The target was a SmpA / OmlA family protein from Planococcaceae, with this sequence: MKRILQTVLLSFLLVGCSDVYSKSDSSPILDKEFIEANAKIGQTKDEVEEIFGTEYFAGKGEFETNEVWVYDKVNDDFEYEKSIQRVPFDAIREGNVDYQLYINFVEDEAFMYLYIYRGEDGELWQYQVNPDGTTQDKKM

Its site combined strands bearing aromatic and aliphatic side chains with loops carrying several acidic residues.

The binder was a nanobody, numbered sequentially along its chain rather than by an antibody scheme, and it began as: QLQLVESGGGLVQAGGSLRLSCTASGSYFRIGWFRQGPGKEREFVAYIIWGTDKTYYADSVKGRFTISRDNAKNTLYLQMNSLKSEDTAVYYCAALSLDDPLKRVWGKGTRVTVSS

Co-folded model of the target and the binder:
């Protein structure tokens, strides 16, 4: 009885694990809880791609010495001009864009995360992970 | 609101030294110095990341300039040694505010003139 259950569980786990590992083409859902658990200072670009996926747009930050990546979740028919210097506040407030996640890199290491989202109060909020690892979550 | 006030500019002989100060009224996570020479675009000089204290310098000033800060005074310093005529510029303090980290806040600048 115990060995039959283990064999059946192993078969289901193999099928499930295959499905999970084959989803490298899809981005994870980057809700606030995911960001809180996974956004850590010092992660390399490869680690960030492994955790947050590869569907981002990028640009150079203000000092031209740092790269900025932006992850977004856009509803199917909505389009906006993608720029690391401009947050689509109205699009996020109105639900056309669910969030933006900004990741700042210096020499291949993340040194700040900024997550802009609509809170439960219907207002815009920003959650940020500071370079010293402290966090803050505040209404905009 | 974060505000930045520079001081310490002046006239100095080539080979001399000068120390700039920038006092912040507010919170920031990255702060640094930029400069704009006569007829030139504003260029990066140095910055420091709050919390990690990592420092970065433009190649043109490495080994001659040192950025530092005094947290008790909320003041950023730029020690400029071995000054050259090419260092003549208006020097600006700039920071990324914790309240609006996508926008840089600028001071009004302090003029440094290096004479031969």
């Amino acid at each position: 009885m115990k060995r039959i259950l283990q064999t059946v569980l192993l078969s289901f786990l193999l099928v499930g694990c295959s499905d999970v590992y084959s989803k490298s083409d899809s981005s994870p859902i980057l809700d606030k809880e995911f960001i809180e658990a996974n956004a850590k200072i010092g992660q390399t670009k490869d680690e960030v791609e492994e955790i947050f996926g590869t569907e981002y747009f990028a640009g150079k930050g203000e000092f031209e010495t740092n790269e900025v990546w932006v992850y977004d979740k856009v509803n199917d028919d909505f389009e906006y001009e993608k720029s690391i210097q401009r947050v689509p506040f109205d699009a996020i407030r109105e639900g056309n864009v669910d969030y933006q996640l900004y990741i700042n890199f210096v020499e291949d290491e993340a040194f700040m995360y900024l997550y802009i989202y609509r809170g439960e109060d219907g207002e815009l909020w920003q959650y940020q992970v500071n370079p010293d690892g402290t966090t803050q979550d505040k209404k905009m | 609101q974060l505000q930045l006030v520079e001081s310490g500019g002046g006239l100095v002989q080539a080979g001399g030294s000068l120390r700039l100060s920038c006092t912040a009224s507010g919170s920031y996570f990255r702060i640094g110095w930029f400069r704009q020479g006569p007829g030139k675009e504003r260029e990066f000089v140095a910055y420091i990341i709050w919390g990690t204290d990592k420092t970065y310098y433009a190649d043109s000033v490495k080994g001659r300039f040192t950025i530092s800060r005094d947290n008790a005074k909320n003041t950023l310093y730029l020690q400029m040694n071995s000054l050259k005529s090419e260092d003549t510029a208006v020097y600006y303090c700039a920071a990324l505010s914790l309240d609006d980290p996508l926008k840089r806040v600028w001071g009004k600048g302090t003029r440094v003139t290096v004479s031969s």

All structures and binding effects here were computed judgments of a modelled interface, not measurements. Each mutant was made from, and compared with, the best design so far, called the reference.

The first mutant changed threonine 52 to valine and aspartate 99 to tyrosine, and was predicted to bind worse. Thr52 had only grazed target Pro131, while Asp99 had made a salt bridge with target Lys138 and a backbone hydrogen bond to target Gln126. Losing the charge may have mattered, but the mutant could not be placed reliably.

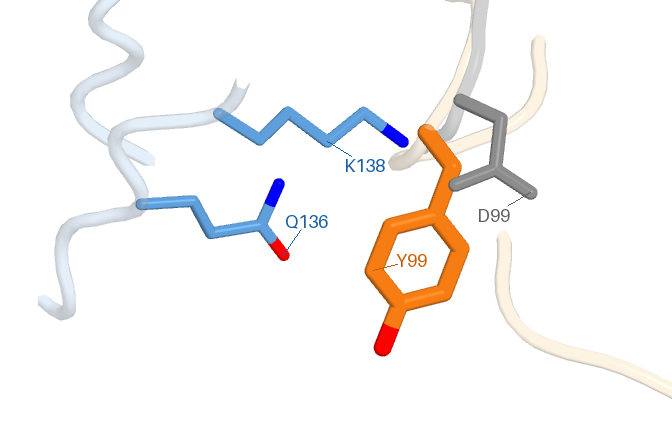
Aspartate 99 to tyrosine, with the old side chain gray, the new one orange, and target Gln136 and Lys138 blue. Only one of the repeated predictions is pictured each time, with dashes for its possible hydrogen bonds; a bond that most other predictions lack is treated as absent in the text.

With arginine 30 to leucine and leucine 102 to phenylalanine, predicted affinity rose sharply, giving a new reference. Leu30 kept the contacts with target Phe63 and Phe111, without arginine's charge. Binder Phe102 retained target Val87, Tyr102 and Leu114 and added Gln85 and Ile116. Either swap could have improved the fit to these largely nonpolar surfaces.

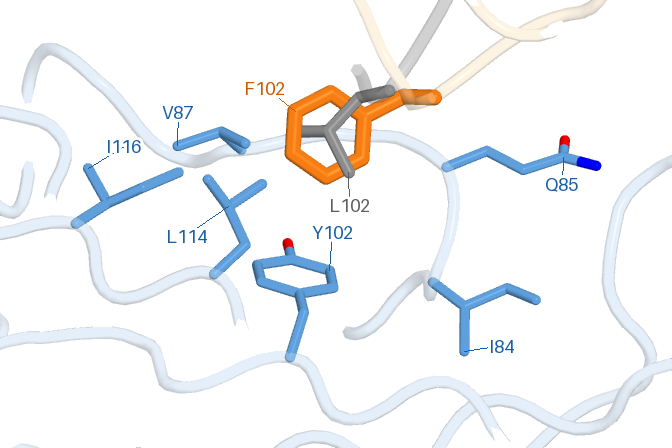
Leucine 102 to phenylalanine, among target Gln85, Val87, Tyr102, Leu114 and Ile116.

Swapping leucine 30 to tryptophan and tyrosine 47 to histidine weakened the modelled interaction. Trp30 lost target Phe111, perhaps because it was too bulky. His47 still touched target Thr65 but gave up tyrosine's hydrogen bond to it and the contact with target Phe63.

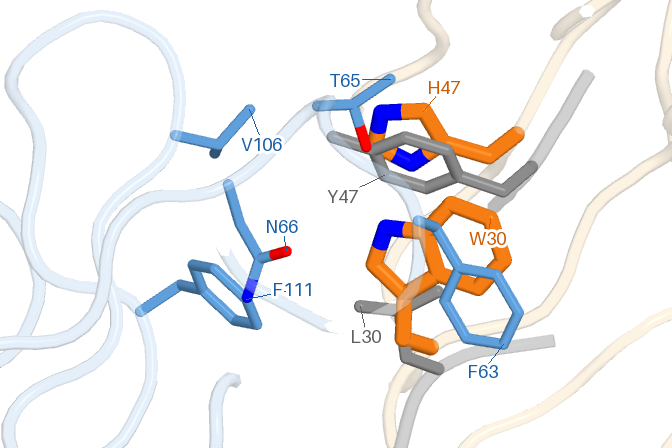
Tyrosine 47 to histidine and leucine 30 to tryptophan, near target Phe63, Thr65 and Phe111.

Phenylalanine 29 to tyrosine with arginine 104 to leucine was predicted to bind better, and both swaps were kept. Either ring at 29 lay against target Phe111, Met112 and Pro131. Leu104 stayed against target Glu62 and Phe63 while giving up arginine's salt bridge and hydrogen bond to Glu62, so those polar links appeared dispensable.

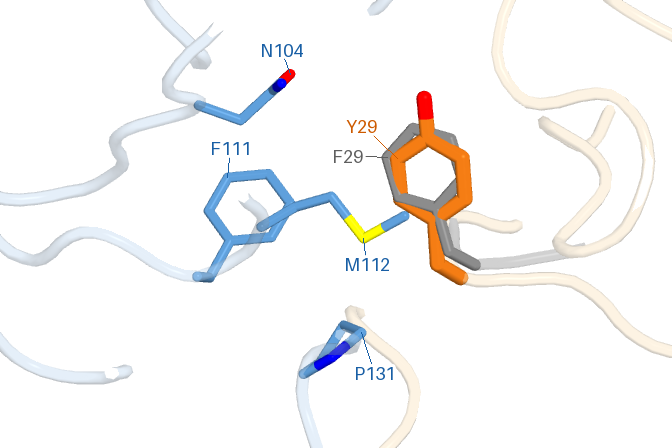
Phenylalanine 29 to tyrosine, beside target Phe111, Met112 and Pro131.

Next came glycine 32 to leucine and leucine 104 to isoleucine, and predicted affinity fell steeply. Leu32 pressed against target Phe63, but binder Ile104 and Tyr47 both lost that ring. The added bulk may have displaced its neighbours, or isoleucine's branching near the backbone may have fitted poorly.

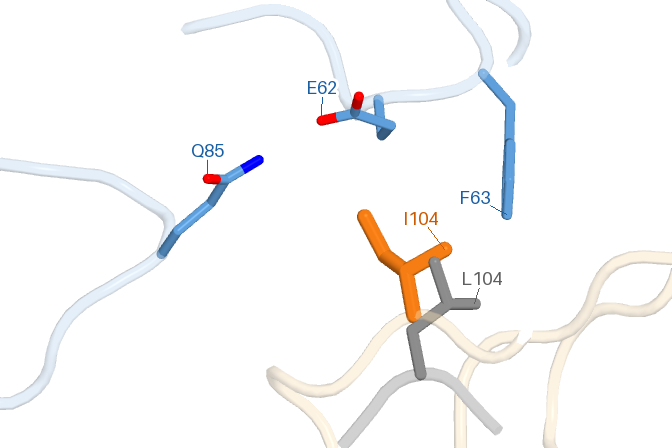
Leucine 104 to isoleucine, near target Glu62, Phe63 and Gln85.

Changing tyrosine 56 to valine and phenylalanine 102 to aspartate was expected to hurt. Val56 touched target Thr65 in place of Val106 and Glu107. Asp102 merely brushed target Val87, leaving the hydrophobic patch that phenylalanine had covered, probably a poor setting for a short, charged side chain.

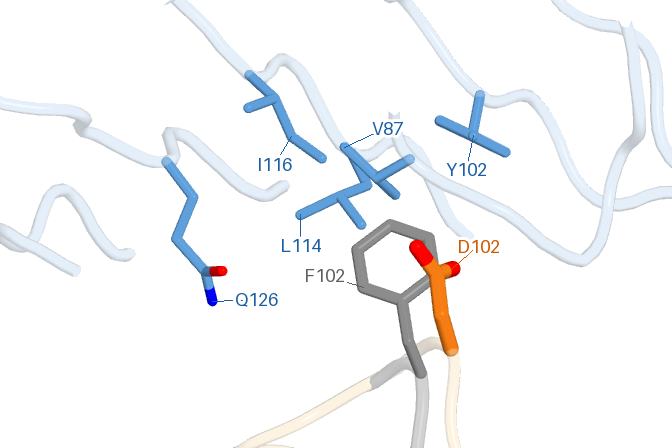
Phenylalanine 102 to aspartate, with target Val87, Tyr102, Leu114 and Ile116.

The mutant with tyrosine 47 to tryptophan and proline 101 to methionine was predicted to bind worse. Trp47 hydrogen-bonded to the backbone of target Glu64 instead of to Thr65, and Met101 reached target Ile116 and Met140. However, binder Tyr29 lost target Phe111 and Pro131, suggesting that the larger residues disturbed packing elsewhere.

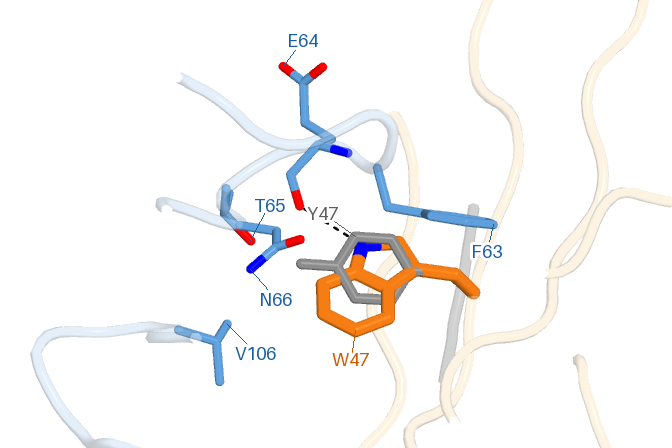
Tyrosine 47 to tryptophan, near target Phe63, Glu64, Thr65 and Val106.

Tyrosine 56 to asparagine and aspartate 99 to glycine made the modelled interaction much weaker. Asn56 traded the ring's contacts with target Val106 and Glu107 for a hydrogen bond to target Thr65. Gly99 lost the backbone hydrogen bond to target Lys138, possibly because glycine loosened the loop.

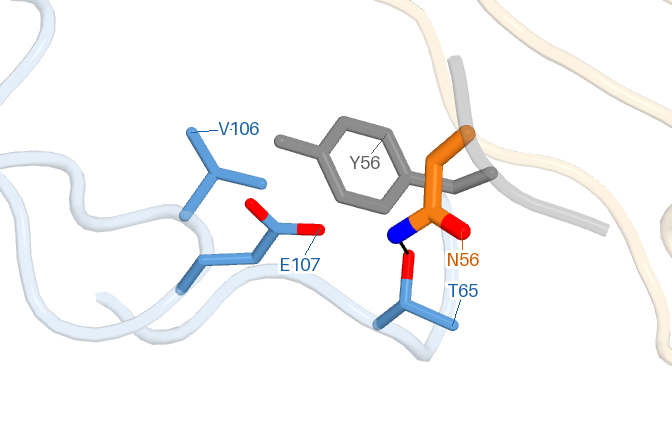
Tyrosine 56 to asparagine, beside target Thr65, Val106 and Glu107.

After proline 101 to asparagine and leucine 104 to aspartate, predicted affinity dropped sharply. Asn101 touched target Val87, whereas proline had rested on target Leu114 and Gln126. Asp104 lost target Phe63 and put a negative charge beside target Glu62, a likely repulsion. Binder Phe102 also lost part of its patch.

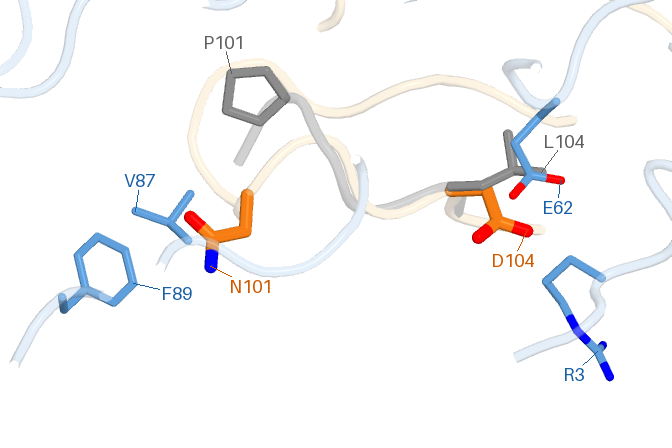
Proline 101 to asparagine and leucine 104 to aspartate, with the old binder overlaid on the new pose, near target Glu62 and Val87.

Leucine 30 to tyrosine together with tyrosine 56 to aspartate was expected to hurt badly. Like tryptophan before it, Tyr30 kept target Phe63 but lost Phe111. Asp56 surrendered the ring's packing and sat near target Glu107, where the like charges presumably repelled.

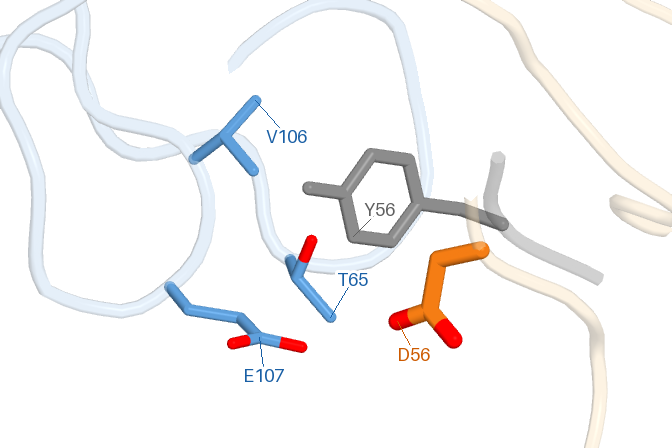
Tyrosine 56 to aspartate, near target Thr65, Val106 and Glu107.

Tyrosine 28 to methionine and lysine 54 to arginine strengthened the modelled interaction, and this mutant became the reference. Neither residue at 28 made lasting contact, and Arg54 preserved the salt bridge with target Glu109, so local contacts did not explain the gain. Elsewhere, binder Leu98 gained target Met112 and binder Phe102 regained target Gln85, while binder Trp50 drew away from the target.

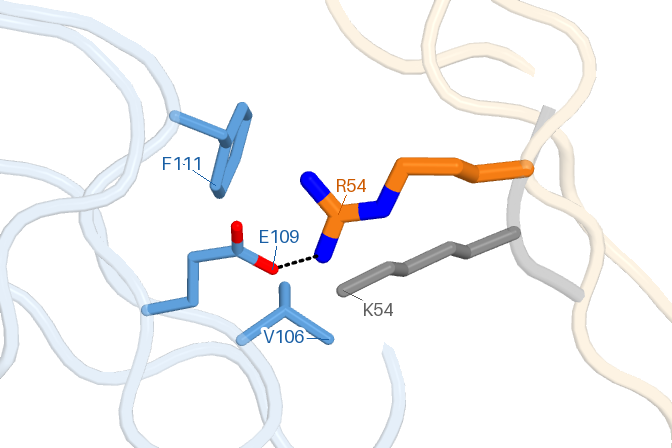
Lysine 54 to arginine, with target Val106, Glu109 and Phe111.

Leucine 96 to lysine, made alone, raised predicted affinity and was carried forward. Lys96 kept leucine's contact with target Phe63 and added packing and a salt bridge with target Glu62. Lysine probably suited this spot because its hydrocarbon stem could lie along the ring while its charged tip met the acid.

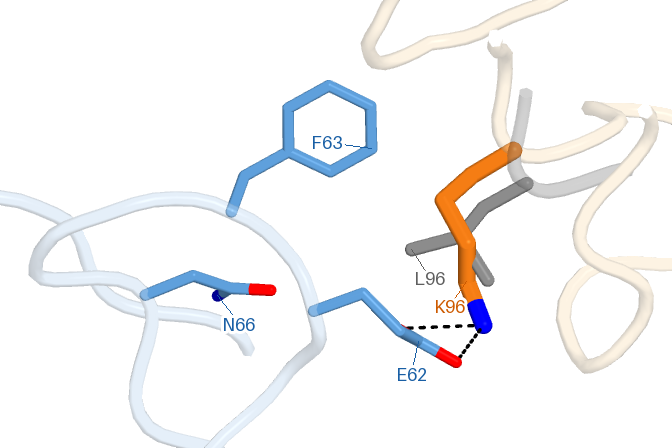
Leucine 96 to lysine, beside target Glu62, Phe63 and Asn66.

With tyrosine 47 to isoleucine and tryptophan 50 to tyrosine, the nanobody was predicted to bind worse. Ile47 still met target Phe63 but lost target Glu64, having no hydroxyl to bond to its backbone. Position 50 only skimmed target Pro131 before and after, which made 47 the likelier cause.

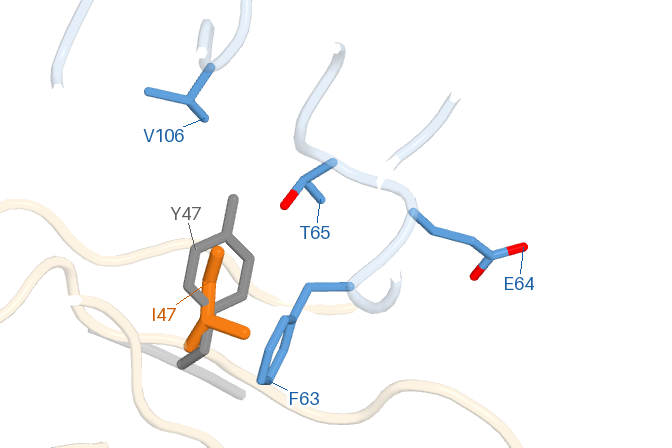
Tyrosine 47 to isoleucine, near target Phe63, Glu64, Thr65 and Val106.

Swapping tyrosine 29 to glycine and tyrosine 47 to phenylalanine lowered predicted affinity. Gly29 had no side chain to cover target Phe111, Met112 and Pro131. Phe47 touched target Phe63 and Val106 but lacked the hydrogen bond to target Glu64. Either loss could have contributed.

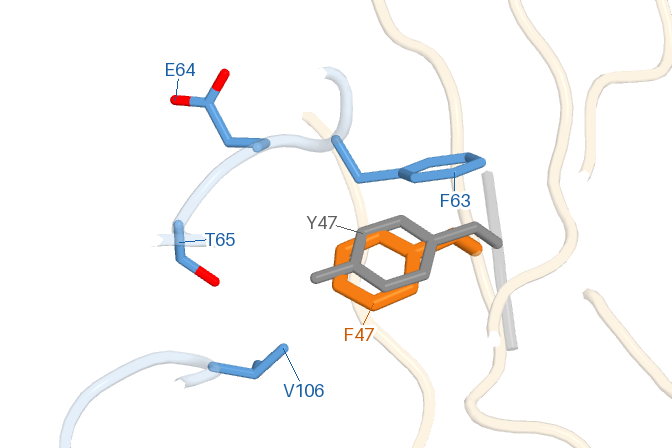
Tyrosine 47 to phenylalanine, with target Phe63, Glu64, Thr65 and Val106.

Leucine 30 to isoleucine and leucine 104 to asparagine left the modelled interaction weaker. Ile30 retained target Phe63 and Phe111, whereas Asn104 kept target Glu62 but lost Phe63. This pointed toward position 104, although the swaps were not tested apart.

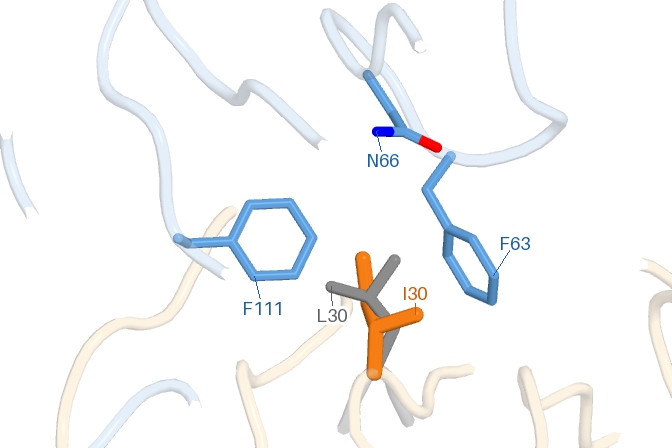
Leucine 30 to isoleucine, beside target Phe63, Asn66 and Phe111.

Glycine 51 to alanine with serine 97 to aspartate was expected to help, and both entered the reference. Ala51 rested against target Asp132, which glycine had scarcely reached, while position 97 remained without lasting contact. Binder Arg54 added a salt bridge with target Glu107, and binder Tyr47 moved its hydrogen bond back to target Thr65, so the benefit may have been partly indirect.

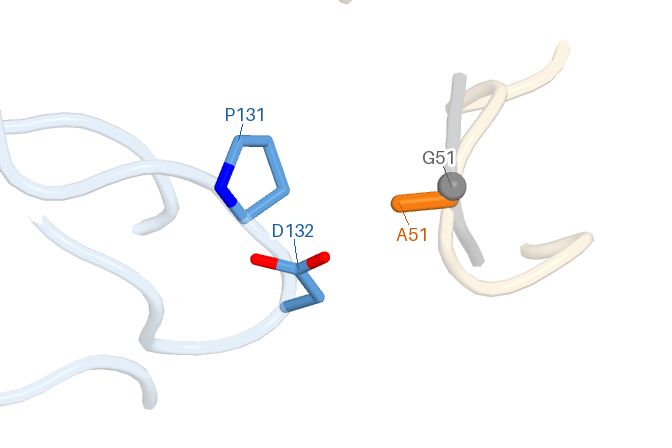
Glycine 51 to alanine, near target Pro131 and Asp132.

The mutant carrying lysine 96 to tryptophan and aspartate 99 to tryptophan was predicted to bind far worse. Trp96 kept target Phe63 but forfeited the salt bridge with target Glu62. Trp99 held its backbone hydrogen bond to target Lys138 and also leaned on that residue. The lost charge pair and the added bulk were both plausible causes.

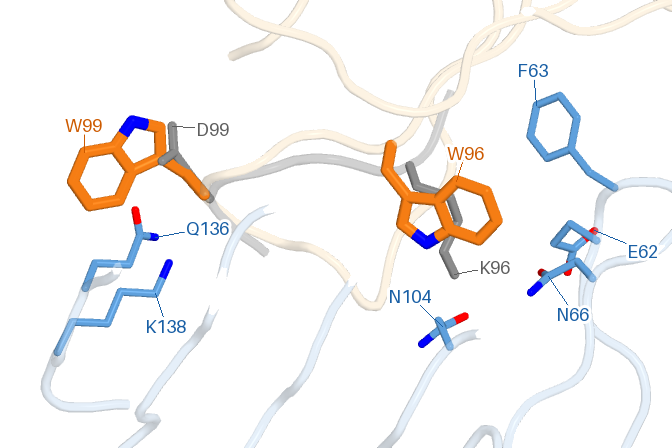
Lysine 96 and aspartate 99 each to tryptophan, with target Glu62, Phe63, Gln136 and Lys138.

With tyrosine 29 to phenylalanine and glycine 32 to serine, predicted affinity fell a long way. Phe29 still covered target Phe111, Met112 and Pro131, and Ser32 made no lasting contact, so neither site offered a clear explanation. Farther off, binder Arg54 lost its bridge to target Glu107, and binder Tyr56 lost target Glu64 and Thr65.

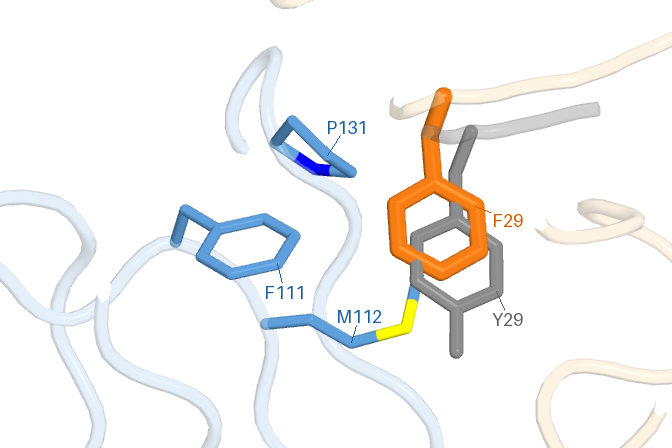
Tyrosine 29 to phenylalanine, beside target Phe111, Met112 and Pro131.

The best design overall had acquired Met28, Tyr29, Leu30, Ala51, Arg54, Lys96, Asp97, Phe102 and Leu104, and was predicted to bind far better than the start, with a confidently modelled interface. Its sequence was: QLQLVESGGGLVQAGGSLRLSCTASGSMYLIGWFRQGPGKEREFVAYIIWATDRTYYADSVKGRFTISRDNAKNTLYLQMNSLKSEDTAVYYCAAKDLDDPFKLVWGKGTRVTVSS

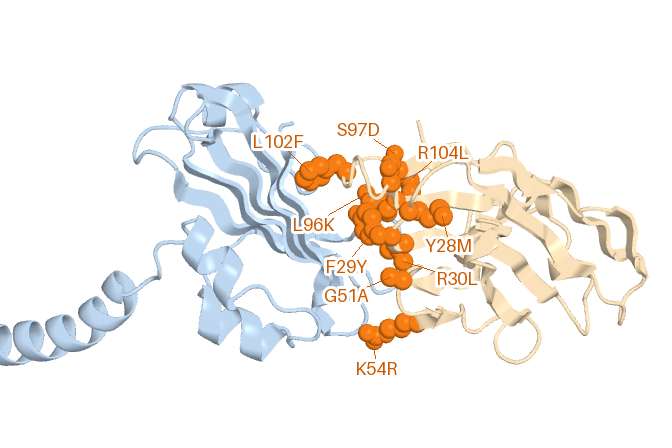
The final complex, with the target pale blue, the binder pale orange and the changed side chains as orange spheres.

For this target, the predictions favored closely fitted hydrophobic side chains. Binder Leu30 spanned target Phe63 and Phe111, binder Leu104 also met Phe63, and binder Phe102 covered the patch around target Val87, Tyr102, Leu114 and Ile116. Tyrosine was preferred at binder 29, over target Met112 and Pro131; at 47, where it supplied both a ring and a hydrogen bond; and at 56, beside target Glu107. Against the acidic residues, the predictions favored long, positive side chains, with binder Lys96 facing target Glu62 and binder Arg54 facing target Glu107 and Glu109.

They disfavored mutants with acids at binder 56, 102 or 104, large rings at 30, or replacements for binder Gly32, Asp99 and Pro101. Only the swap to Lys96 was tested alone, so the other preferences remained inferences from paired swaps.